The chemical problem at this site was how to cover a mostly greasy helical surface while accommodating the charged and polar groups along its edges. Burying hydrocarbon is generally favorable, but a polar group that loses its water needs a partner in return. The target was a Fic family protein from Parasutterella, possibly a single domain of it, and the binder was a helical miniprotein of 91 residues. Every structure and outcome here was computed, not measured.

Target sequence: MKKWCYEVNEKRNELLKSGDIYDKYLFTFESHLDLLTIHPWVDGNGRTSRLVMNQLQFELGLIPAKILKEDIAEYIDALIKAREGHDPSVFSSFMMALHIRNLQAEITEFKKSQEVSEDKTIFS

Starting binder: MSKKKKKEKEERLKIIYLIQGLAILIRLLRKFKKGKKLTEKEIEKEFEKAWDKYFKDIRKKDKGEEEGIKIFKKAKEENKQLLKKFLKKAK

Folding the sequences together gives this model.
């Protein structure tokens, strides 16, 4: 845990100076996987580790990547596949795709929220 | 640079600009949800402003290869069309 924190903080500061948005997200997804590998007993379903990842994303100026209730099974499957296959890119590729999908869904939901408001009341 | 590496760089830039465009859109929509309704034209103007600011920032770091500029301009237009599509469905 202590070594993980020092290494993550050092890399975060480096990425704040010169990293692009892709490198920043990739780093946060890989750091999240590393944390779960080092301390698997900390959070059986990854909840605390996801809060830490989201805080790191916020510090990097990113929109935090959220895992919705509907996504938990796919998320766990990607974790297992990446760990068992010794291939972190399986997990980071899944997380990148999931984040893009969830951002697009948020835009769609915003539109639906606006349509309901306009239909019901002018003054609400 | 080899042909293969050039294509890989271009695909990476497309992903970067897709995520950046979505981030700009979401921050813009969240800002207006908090207290102010804007017209479609006002939202489009703020989108353009955010993209132009982002472009200035990346050019300072990347001295402007012509191909990167072309990919950026194409991504900007694609995200602008996406924004227009979502705004029109509200009507």
């Amino acid at each position: 845990m202590k070594k993980w924190c020092y290494e993550v903080n050092e890399k975060r500061n480096e990425l704040l100076k010169s990293g692009d948005i892709y490198d920043k997200y990739l780093f946060t997804f890989e750091s999240h996987l590393d944390l779960l590998t080092i301390h698997p007993w900390v959070d059986g379903n990854g909840r605390t580790s996801r809060l830490v990842m989201n805080q790191l994303q916020f510090e990097l100026g990113l929109i935090p990547a959220k895992i919705l209730k509907e996504d938990i099974a796919e998320y766990i499957d990607a974790l297992i596949k990446a760990r068992e296959g010794h291939d972190p890119s399986v997990f980071s590729s899944f997380m990148m795709a999931l984040h893009i999908r969830n951002l697009q869904a948020e835009i769609t939901e915003f539109k639906k929220s606006q349509e309901v408001s306009e239909d019901k009341t002018i003054f609400s | 640079m080899s042909k293969k590496k050039k294509k890989e760089k271009e695909e990476r830039l497309k992903i970067i600009y897709l995520i950046q465009g979505l981030a700009i859109l979401i921050r813009l929509l969240r800002k207006f949800k908090k207290g102010k309704k804007l017209t479609e034209k006002e939202i489009e103007k703020e989108f353009e402003k955010a993209w132009d600011k982002y472009f200035k920032d990346i050019r300072k770091k990347d001295k402007g290869e012509e191909e990167g500029i072309k990919i950026f301009k194409k991504a900007k237009e694609e995200n602008k069309q996406l924004l227009k599509k979502f705004l029109k469905k509200a009507k």

The binder's first helix lay across the site, running from target Asp20 and Tyr22, past Ile100 and Leu103, to Ile107 and Phe110. Its third helix reached that far end too. A script chose the substitutions, and each trial was built on the current lead, initially the starting binder.

## Trial 1

Ile16Lys replaced a first-helix isoleucine that rested against target Ile21 and Tyr22. Against the starting binder, the predicted advantage went to the variant, which became the current lead. Lys16 kept the Tyr22 contact and formed a salt bridge with target Asp20. Lysine probably suited this edge because its hydrocarbon stem could lie against the ring while its charged tip reached the acid.

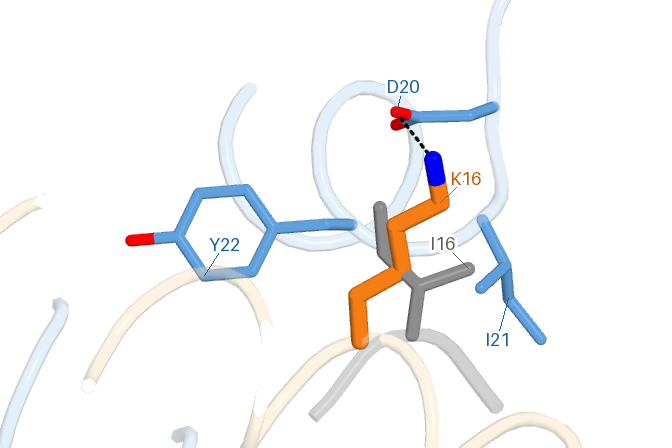
Ile16Lys beside target Asp20, Ile21 and Tyr22, with the old side chain gray, the new one orange and target residues blue. Only one of the repeated predictions is pictured each time, with dashes for its possible hydrogen bonds; the text follows the consensus of the predictions, so the two can differ.

## Trial 2

Leu18Val shortened a first-helix side chain that touched target Ile100. The substitution seemed to hurt predicted binding and was dropped. Val18 still reached Ile100, but the binder shifted on the target. That shift may have been the cost, although the contacts gave no clear explanation.

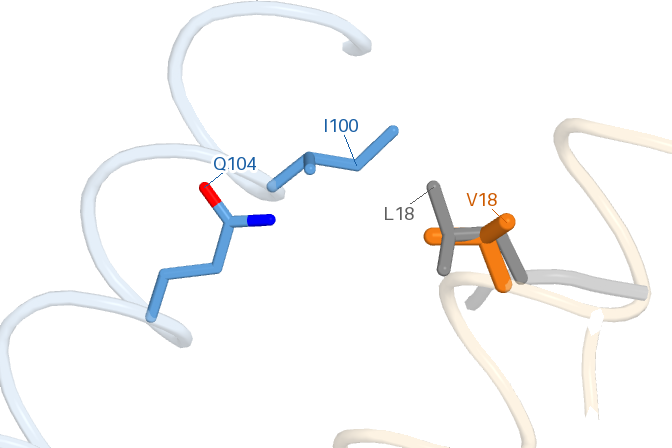
Leu18Val near target Ile100 and Gln104.

## Trial 3

Lys33Arg altered a residue late in the first helix that had no stable target contact in the current lead. With it in place, the binder was predicted to bind about the same, so the lead stayed. Arg33 lay against target Phe110, a reasonable partner for its flat guanidinium group, but this brought no evident benefit.

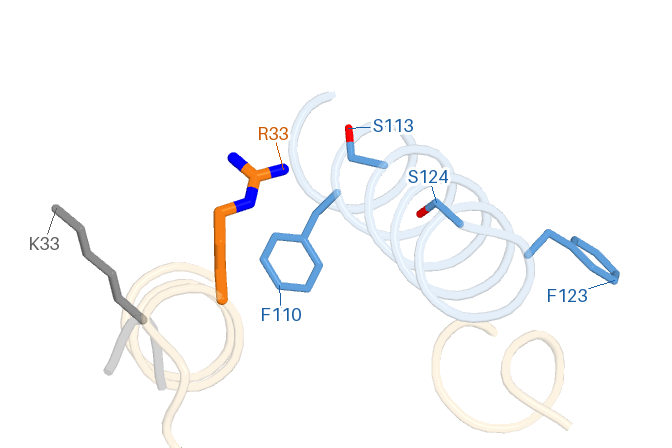
Lys33Arg near target Phe110 and Ser113.

## Trial 4

Ile19Lys/Phe32Gln/Leu82Phe/Ala90Arg changed the first and third helices. Binder Ile19 had nestled among target Ile21, Tyr25 and Ile100, and binder Leu82 had touched target Ile107. The other two had no lasting contacts.

The current lead held a large predicted advantage and was kept. The variant could not be placed reliably on the target, so no new contacts could be read. Pushing a lysine charge into the hydrophobic patch around position 19 was a plausible cause, but it was not tested alone.

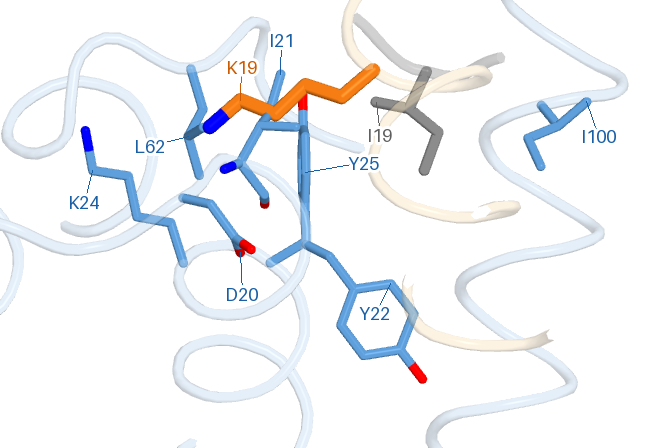
Ile19Lys, overlaid on the earlier design's pose, with target Ile21, Tyr25 and Ile100.

## Trial 5

Gln20Ala/Leu29Gly/Lys89Gln/Lys91Asn came next. Binder Gln20 had touched target Ile21, and Leu29 had covered target Ile107 and Phe110. Lys89, in the third helix, only grazed target Thr108, Lys111 and Glu115, while the terminal Lys91 had no regular partner.

The set seemed to hurt predicted binding badly and was discarded. The pose moved, with Ala20 still on Ile21, Gly29 scarcely reaching Phe110, Gln89 against Lys111 and Asn91 free. Trimming two contacting side chains together may have mattered, but the loss could not be assigned to one substitution.

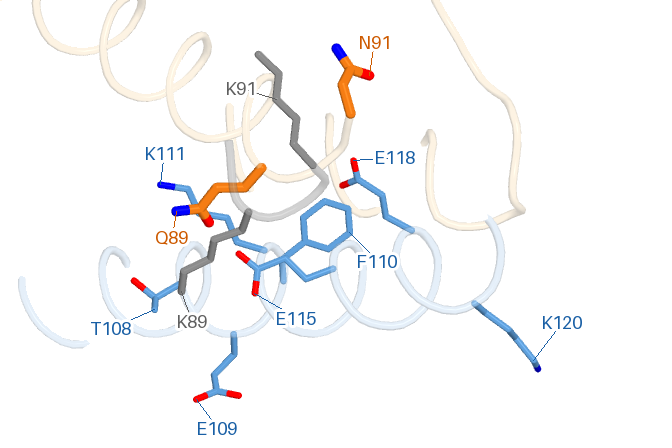
Lys89Gln/Lys91Asn near target Thr108, Lys111 and Glu115.

## Trial 6

Leu18Gln/Lys89Gln put amides in place of the binder leucine on target Ile100 and the binder lysine skimming target Thr108, Lys111 and Glu115. With this pair, the binder was predicted to bind better, and it became the current lead.

Gln18 still leaned on Ile100, and Gln89 lightly brushed Thr108 and Lys111. Removing a positive charge near target Lys111 might have helped, but the contacts changed little and neither substitution could take the credit alone.

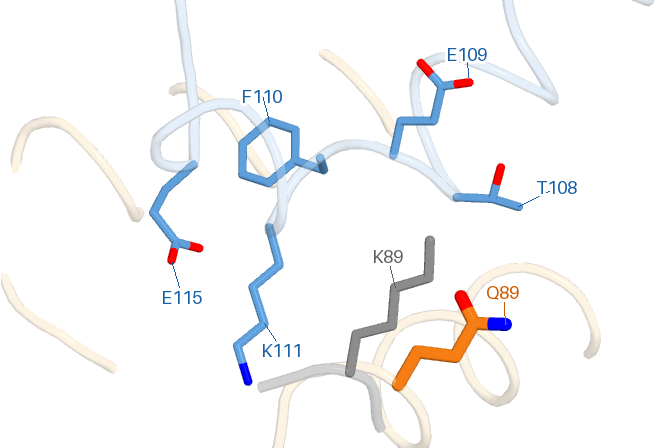
Lys89Gln near target Thr108, Lys111 and Glu115.

## Trial 7

Ile26Val removed one carbon from a first-helix residue seated among target Ile63, Leu103, Glu106 and Ile107. The predicted advantage lay with the current lead, which was retained. Val26 touched the same neighbors, so the likely difference was how fully it filled the space. In a largely hydrophobic hollow, a smaller side chain can keep its partners yet pack more loosely.

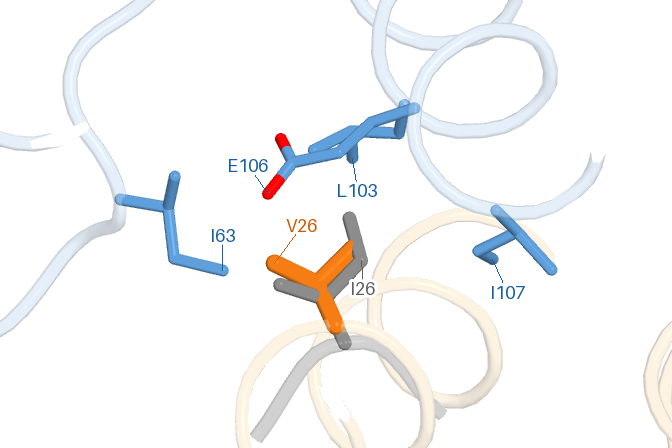
Ile26Val among target Ile63, Leu103, Glu106 and Ile107.

## Trial 8

Ile19Leu/Leu29Gly/Lys33Arg/Ala90Leu again involved both contacting helices. In the current lead, binder Ile19 met target Ile21, Tyr25 and Ile100, Leu29 met target Ile107 and Phe110, and Lys33 also rested on Phe110. Ala90 had no steady partner. The combination seemed to help predicted binding, and all four substitutions were carried forward.

Leu19 kept the same hydrophobic neighbors, Gly29 only grazed Phe110, Arg33 brushed target Gln114, and Leu90 made no lasting contact. The pose shifted, and binder Gln89 now hydrogen-bonded to the target backbone around Thr108 and Phe110 while lying against Glu109. Binder Arg30 lost its salt bridge to target Glu106, and binder Gln20 and Leu82 loosened their contacts.

The new backbone bonds may have outweighed those losses, since an amide can satisfy exposed peptide groups near a helix end. No single substitution could be credited, and Leu29Gly had also been in the poorly ranked set of trial 5.

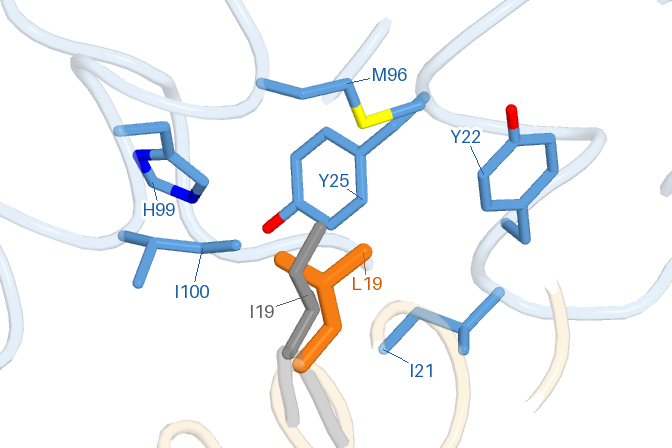
Ile19Leu with target Ile21, Tyr25 and Ile100.

## Trial 9

Gln20Ala shortened a first-helix residue that by now made only glancing contact with target Ile21. With alanine there, the binder was predicted to bind worse, and the lead stood. Ala20 grazed Ile21 as well, so the contacts did not explain the loss. It did suggest that this substitution had contributed to the result of trial 5.

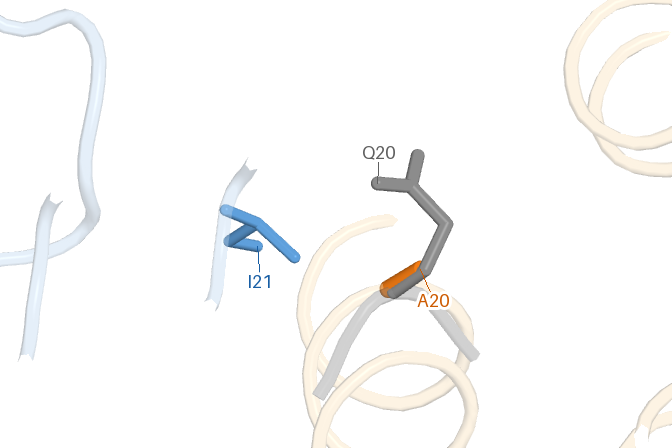
Gln20Ala beside target Ile21.

## Trial 10

Leu25Ala/Leu38Met changed a first-helix leucine lying on target Ile107 and a loop leucine with no stable target contact. The current lead had a large predicted advantage and stayed.

Ala25 hardly reached Ile107, and Met38 found no partner. Gains elsewhere, including binder Phe86 on Ile107 and the restored salt bridge from binder Arg30 to target Glu106, did not compensate. Lost hydrophobic cover at position 25 was the simplest reading, though an effect of Met38 on the binder's fold could not be excluded.

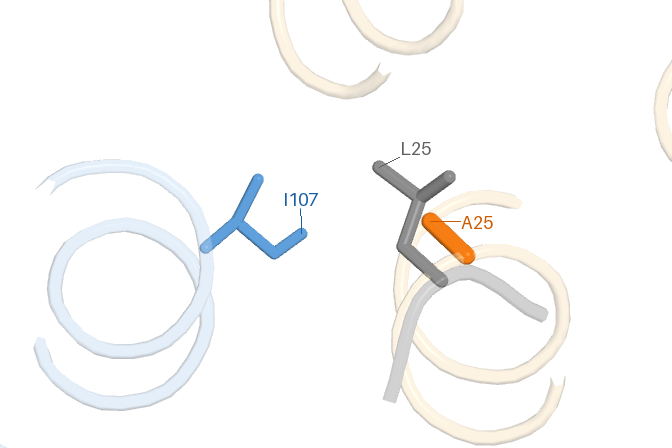
Leu25Ala beside target Ile107.

## Trial 11

Lys16His/Thr39Ile/Glu40Tyr/Gln89Lys touched both ends of the interface. Binder Lys16 had paired with target Asp20 and rested on Tyr22, while Gln89 had hydrogen-bonded to the target backbone from Ile107 to Lys111. Thr39, in a loop, and Glu40, in the second helix, had no persistent contacts.

The set seemed to hurt predicted binding severely and was not kept. His16 touched target Asp20, Ile21 and Tyr22 without a salt bridge, Lys89 merely brushed Thr108, and positions 39 and 40 stayed unengaged. Losing polar anchors at both ends probably accounted for much of the drop.

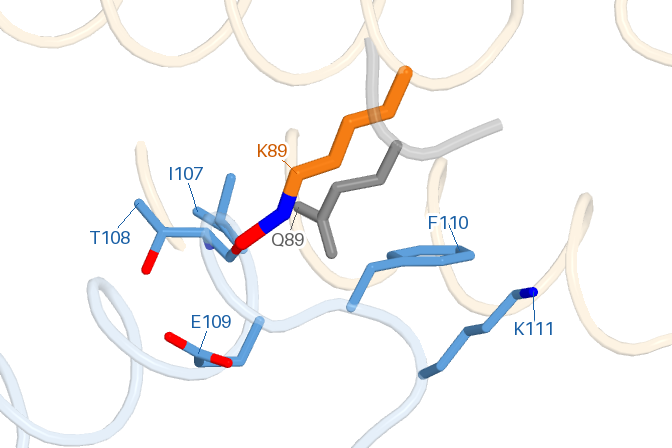
Gln89Lys beside the target stretch from Ile107 to Lys111.

## Trial 12

Gln18Leu/Gln20Lys/Leu22Ala/Phe32Val fell entirely in the first helix. Binder Gln18 had touched target Ile100, Gln20 had grazed target Ile21, Leu22 had spanned target Ile100, Leu103 and Gln104, and Phe32 had rested on target Phe110. With these in place, the binder was predicted to bind worse, so the lead was unchanged.

Leu18 and Lys20 kept their predecessors' contacts, but Ala22 reached only Leu103 and Val32 scarcely met Phe110. Thinner packing at the central position 22 was a reasonable suspect, though it was not isolated.

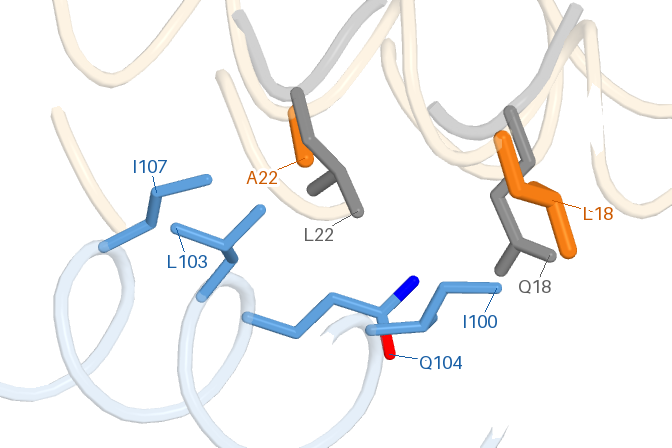
Leu22Ala and Gln18Leu near target Ile100, Leu103 and Gln104.

## Trial 13

Gln18Val/Gln20Arg/Lys37Tyr/Gln89Asn replaced the binder glutamines on target Ile100, beside target Ile21 and along the target backbone at 107 to 111, plus a loop lysine without steady contacts. Against the current lead, the prediction was a tie, and the lead was kept.

Val18 and Arg20 preserved the earlier contacts, Tyr37 made none, and Asn89 hydrogen-bonded to the backbone of target Thr108. The shorter amide may have done enough of glutamine's job. Valine at 18 was tolerated here, so its cost in trial 2 apparently depended on context.

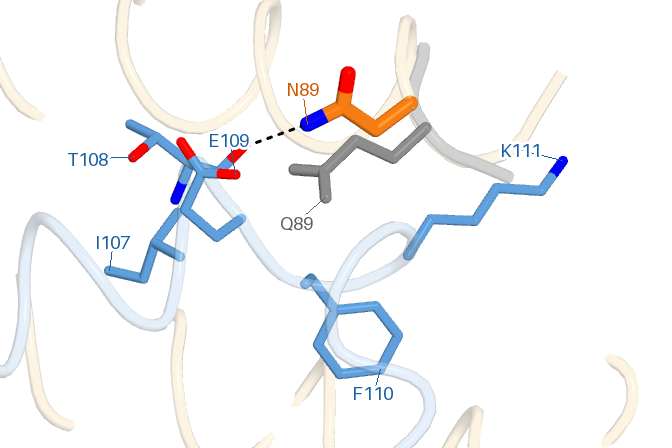
Gln89Asn beside target Thr108 and its neighbors from Ile107 to Lys111.

## Trial 14

Arg12Val/Arg33Lys/Lys37Asn/Phe86Leu included the first-helix arginine that formed salt bridges with target Asp20 and Asp23 and leaned on Tyr22. Binder Arg33 had brushed target Gln114, Phe86 had touched target Phe110, and Lys37 had been free.

The set seemed neutral for predicted binding and was not adopted. Val12 kept only Tyr22, Lys33 settled against Gln114, Leu86 stayed on Phe110, and Asn37 remained free. The lost salt bridges may have been worth little with binder Lys16 nearby, or the returning bridge from binder Arg30 to target Glu106 may have offset them.

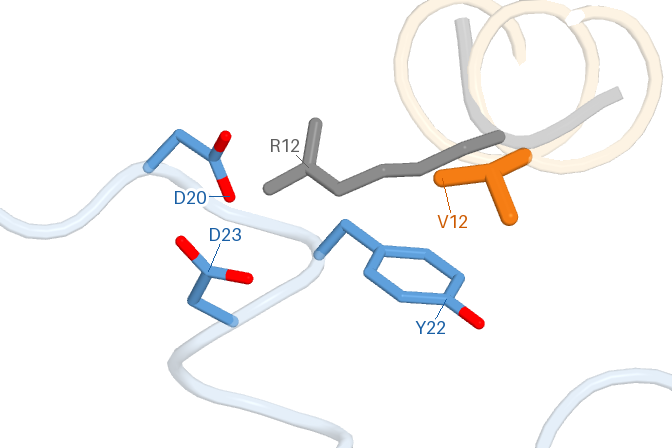
Arg12Val near target Asp20, Tyr22 and Asp23.

## Trial 15

Ala23Gln/Phe32Val changed a first-helix alanine that just reached target Ile63 and the phenylalanine resting on target Phe110. With both in place, the binder was predicted to bind about equally well, and the lead remained.

Gln23 made fuller contact with Ile63, while Val32 largely let go of Phe110. Either the effects canceled or neither mattered much. Tolerance of Val32 here added to the suspicion on Leu22Ala in trial 12.

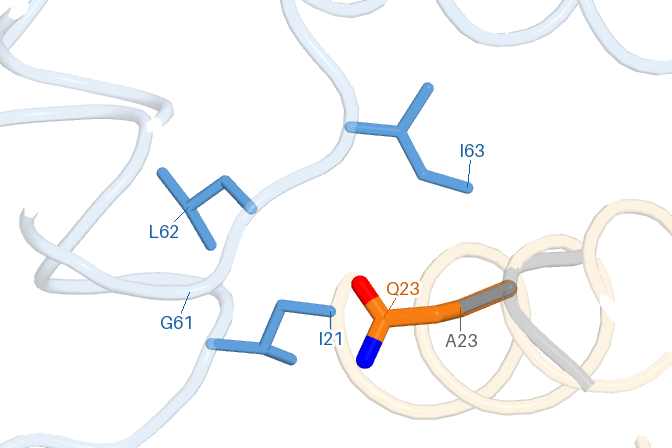
Ala23Gln near target Ile21, Gly61 and Ile63.

## Trial 16

Glu40Lys reversed a charge in the second helix, at a position with no regular target contact. The predicted comparison with the current lead came out even, so it was not carried forward. Lys40 also stayed clear of the target, which probably explained the indifference. Binder Gln89 lost its contact with target Glu109 and its bond to the Phe110 backbone, suggesting that not all its interactions were needed.

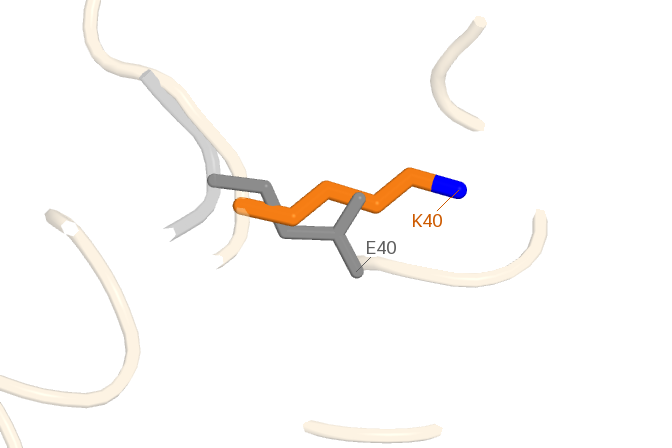
Glu40Lys, with no target residue close enough to be drawn.

## Trial 17

Ile15His/Arg30Tyr/Thr39Ile/Gln89Phe replaced binder Ile15 on target Tyr22, Arg30 at the fringe of target Ile63, the unengaged Thr39 and the backbone-binding Gln89. The combination seemed to hurt predicted binding greatly and was set aside.

His15 touched target Tyr22, Met96 and Ile100, while Tyr30 and Ile39 had no stable partners. Phe89 lay against target Lys111, but its ring could not replace the amide's hydrogen bonds. Binder Arg12 also lost its salt bridges and Ile26 slipped off target Leu103, so the damage may have had several sources.

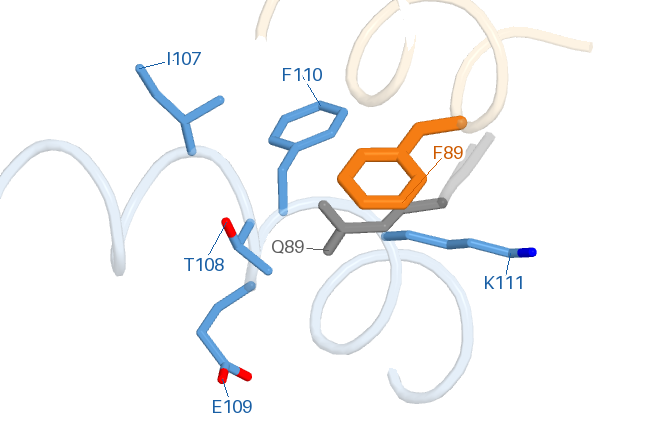
Gln89Phe beside target Lys111 and the preceding stretch from Ile107.

## Trial 18

Phe32Trp/Thr39Arg/Leu82Tyr/Gln89Pro changed binder Phe32 on target Phe110, the free Thr39, Leu82 skimming target Gln104, Ile107 and Thr108, and Gln89 on the target backbone. With these substitutions, the binder was predicted to bind far worse, and the lead was retained.

Trp32 stayed on Phe110, Arg39 remained free, and Tyr82 touched Ile107 and hydrogen-bonded to the Gln104 backbone. Pro89, which can donate no hydrogen bond and tends to disrupt helices, lost steady contact with the target. This again pointed to position 89, although binder Thr39 had also changed here and in trials 11 and 17.

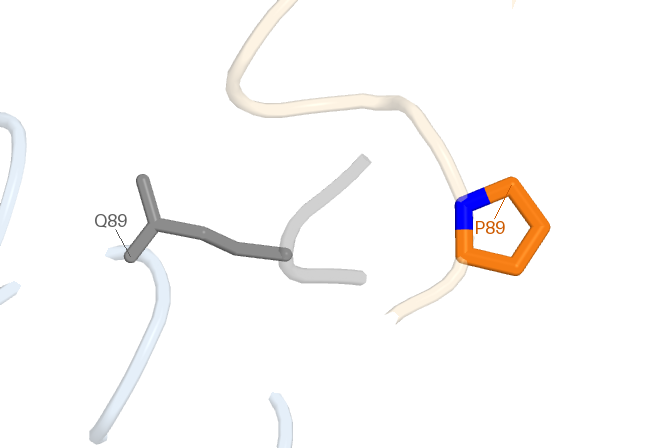
Gln89Pro, with the old binder overlaid on the new pose and no target residue close enough to be drawn.

## Trial 19

Glu42Gln/Arg59Lys made conservative changes to two second-helix residues without lasting target contacts. The prediction against the current lead was a draw, and the lead stayed. Neither new side chain engaged the target, so there was probably little for them to affect.

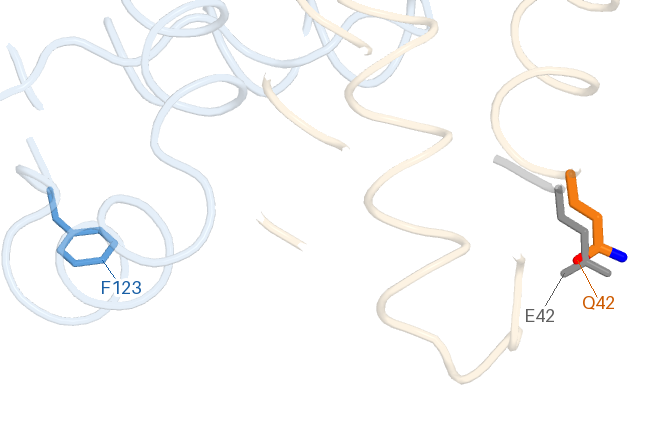
Glu42Gln with target Phe123.

## What the predictions favored

The best design came from trial 8 and carried Ile16Lys/Leu18Gln/Ile19Leu/Leu29Gly/Lys33Arg/Lys89Gln/Ala90Leu. It was predicted to bind far better than the starting binder, with a confidently modelled interface.

Final binder: MSKKKKKEKEERLKIKYQLQGLAILIRLGRKFRKGKKLTEKEIEKEFEKAWDKYFKDIRKKDKGEEEGIKIFKKAKEENKQLLKKFLKQLK

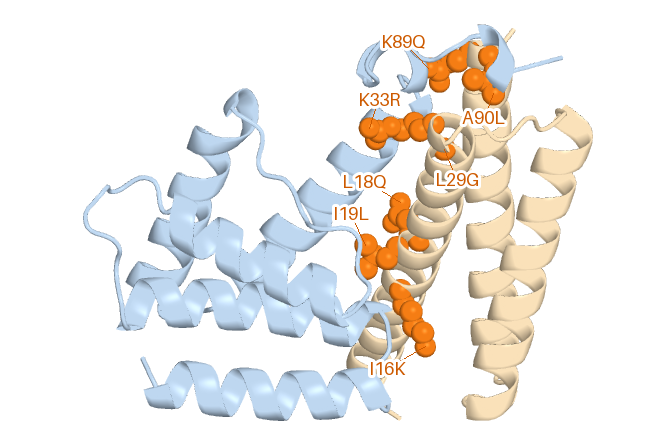
The final complex, with the target pale blue, the binder pale orange and side chains that differ from the start shown as orange spheres.

The predictions favored substantial aliphatic side chains along the binder's first helix: Leu19 against target Ile21, Tyr25 and Ile100, Leu22 against Ile100 and Leu103, Leu25 on Ile107, and Ile26 between Ile63, Leu103 and Ile107. Only position 26 was tested alone, and there even valine was a step down.

At the ends, they favored matched polar groups. Lysine at binder position 16, paired with target Asp20, had the clearest support. An amide at 89, facing the target backbone from Ile107 to Lys111, was also favored, though always tested alongside other changes. Binder Arg12, Phe32 and Phe86 made contacts but tolerated replacement in some combinations, and charge changes confined to the second helix made no evident difference.

The modelled results argued against shrinking the central hydrophobic residues, trimming binder Gln20 to alanine and, less certainly, putting a charge at 19 or replacing the amide at 89 with a side chain that lost its backbone hydrogen bonds.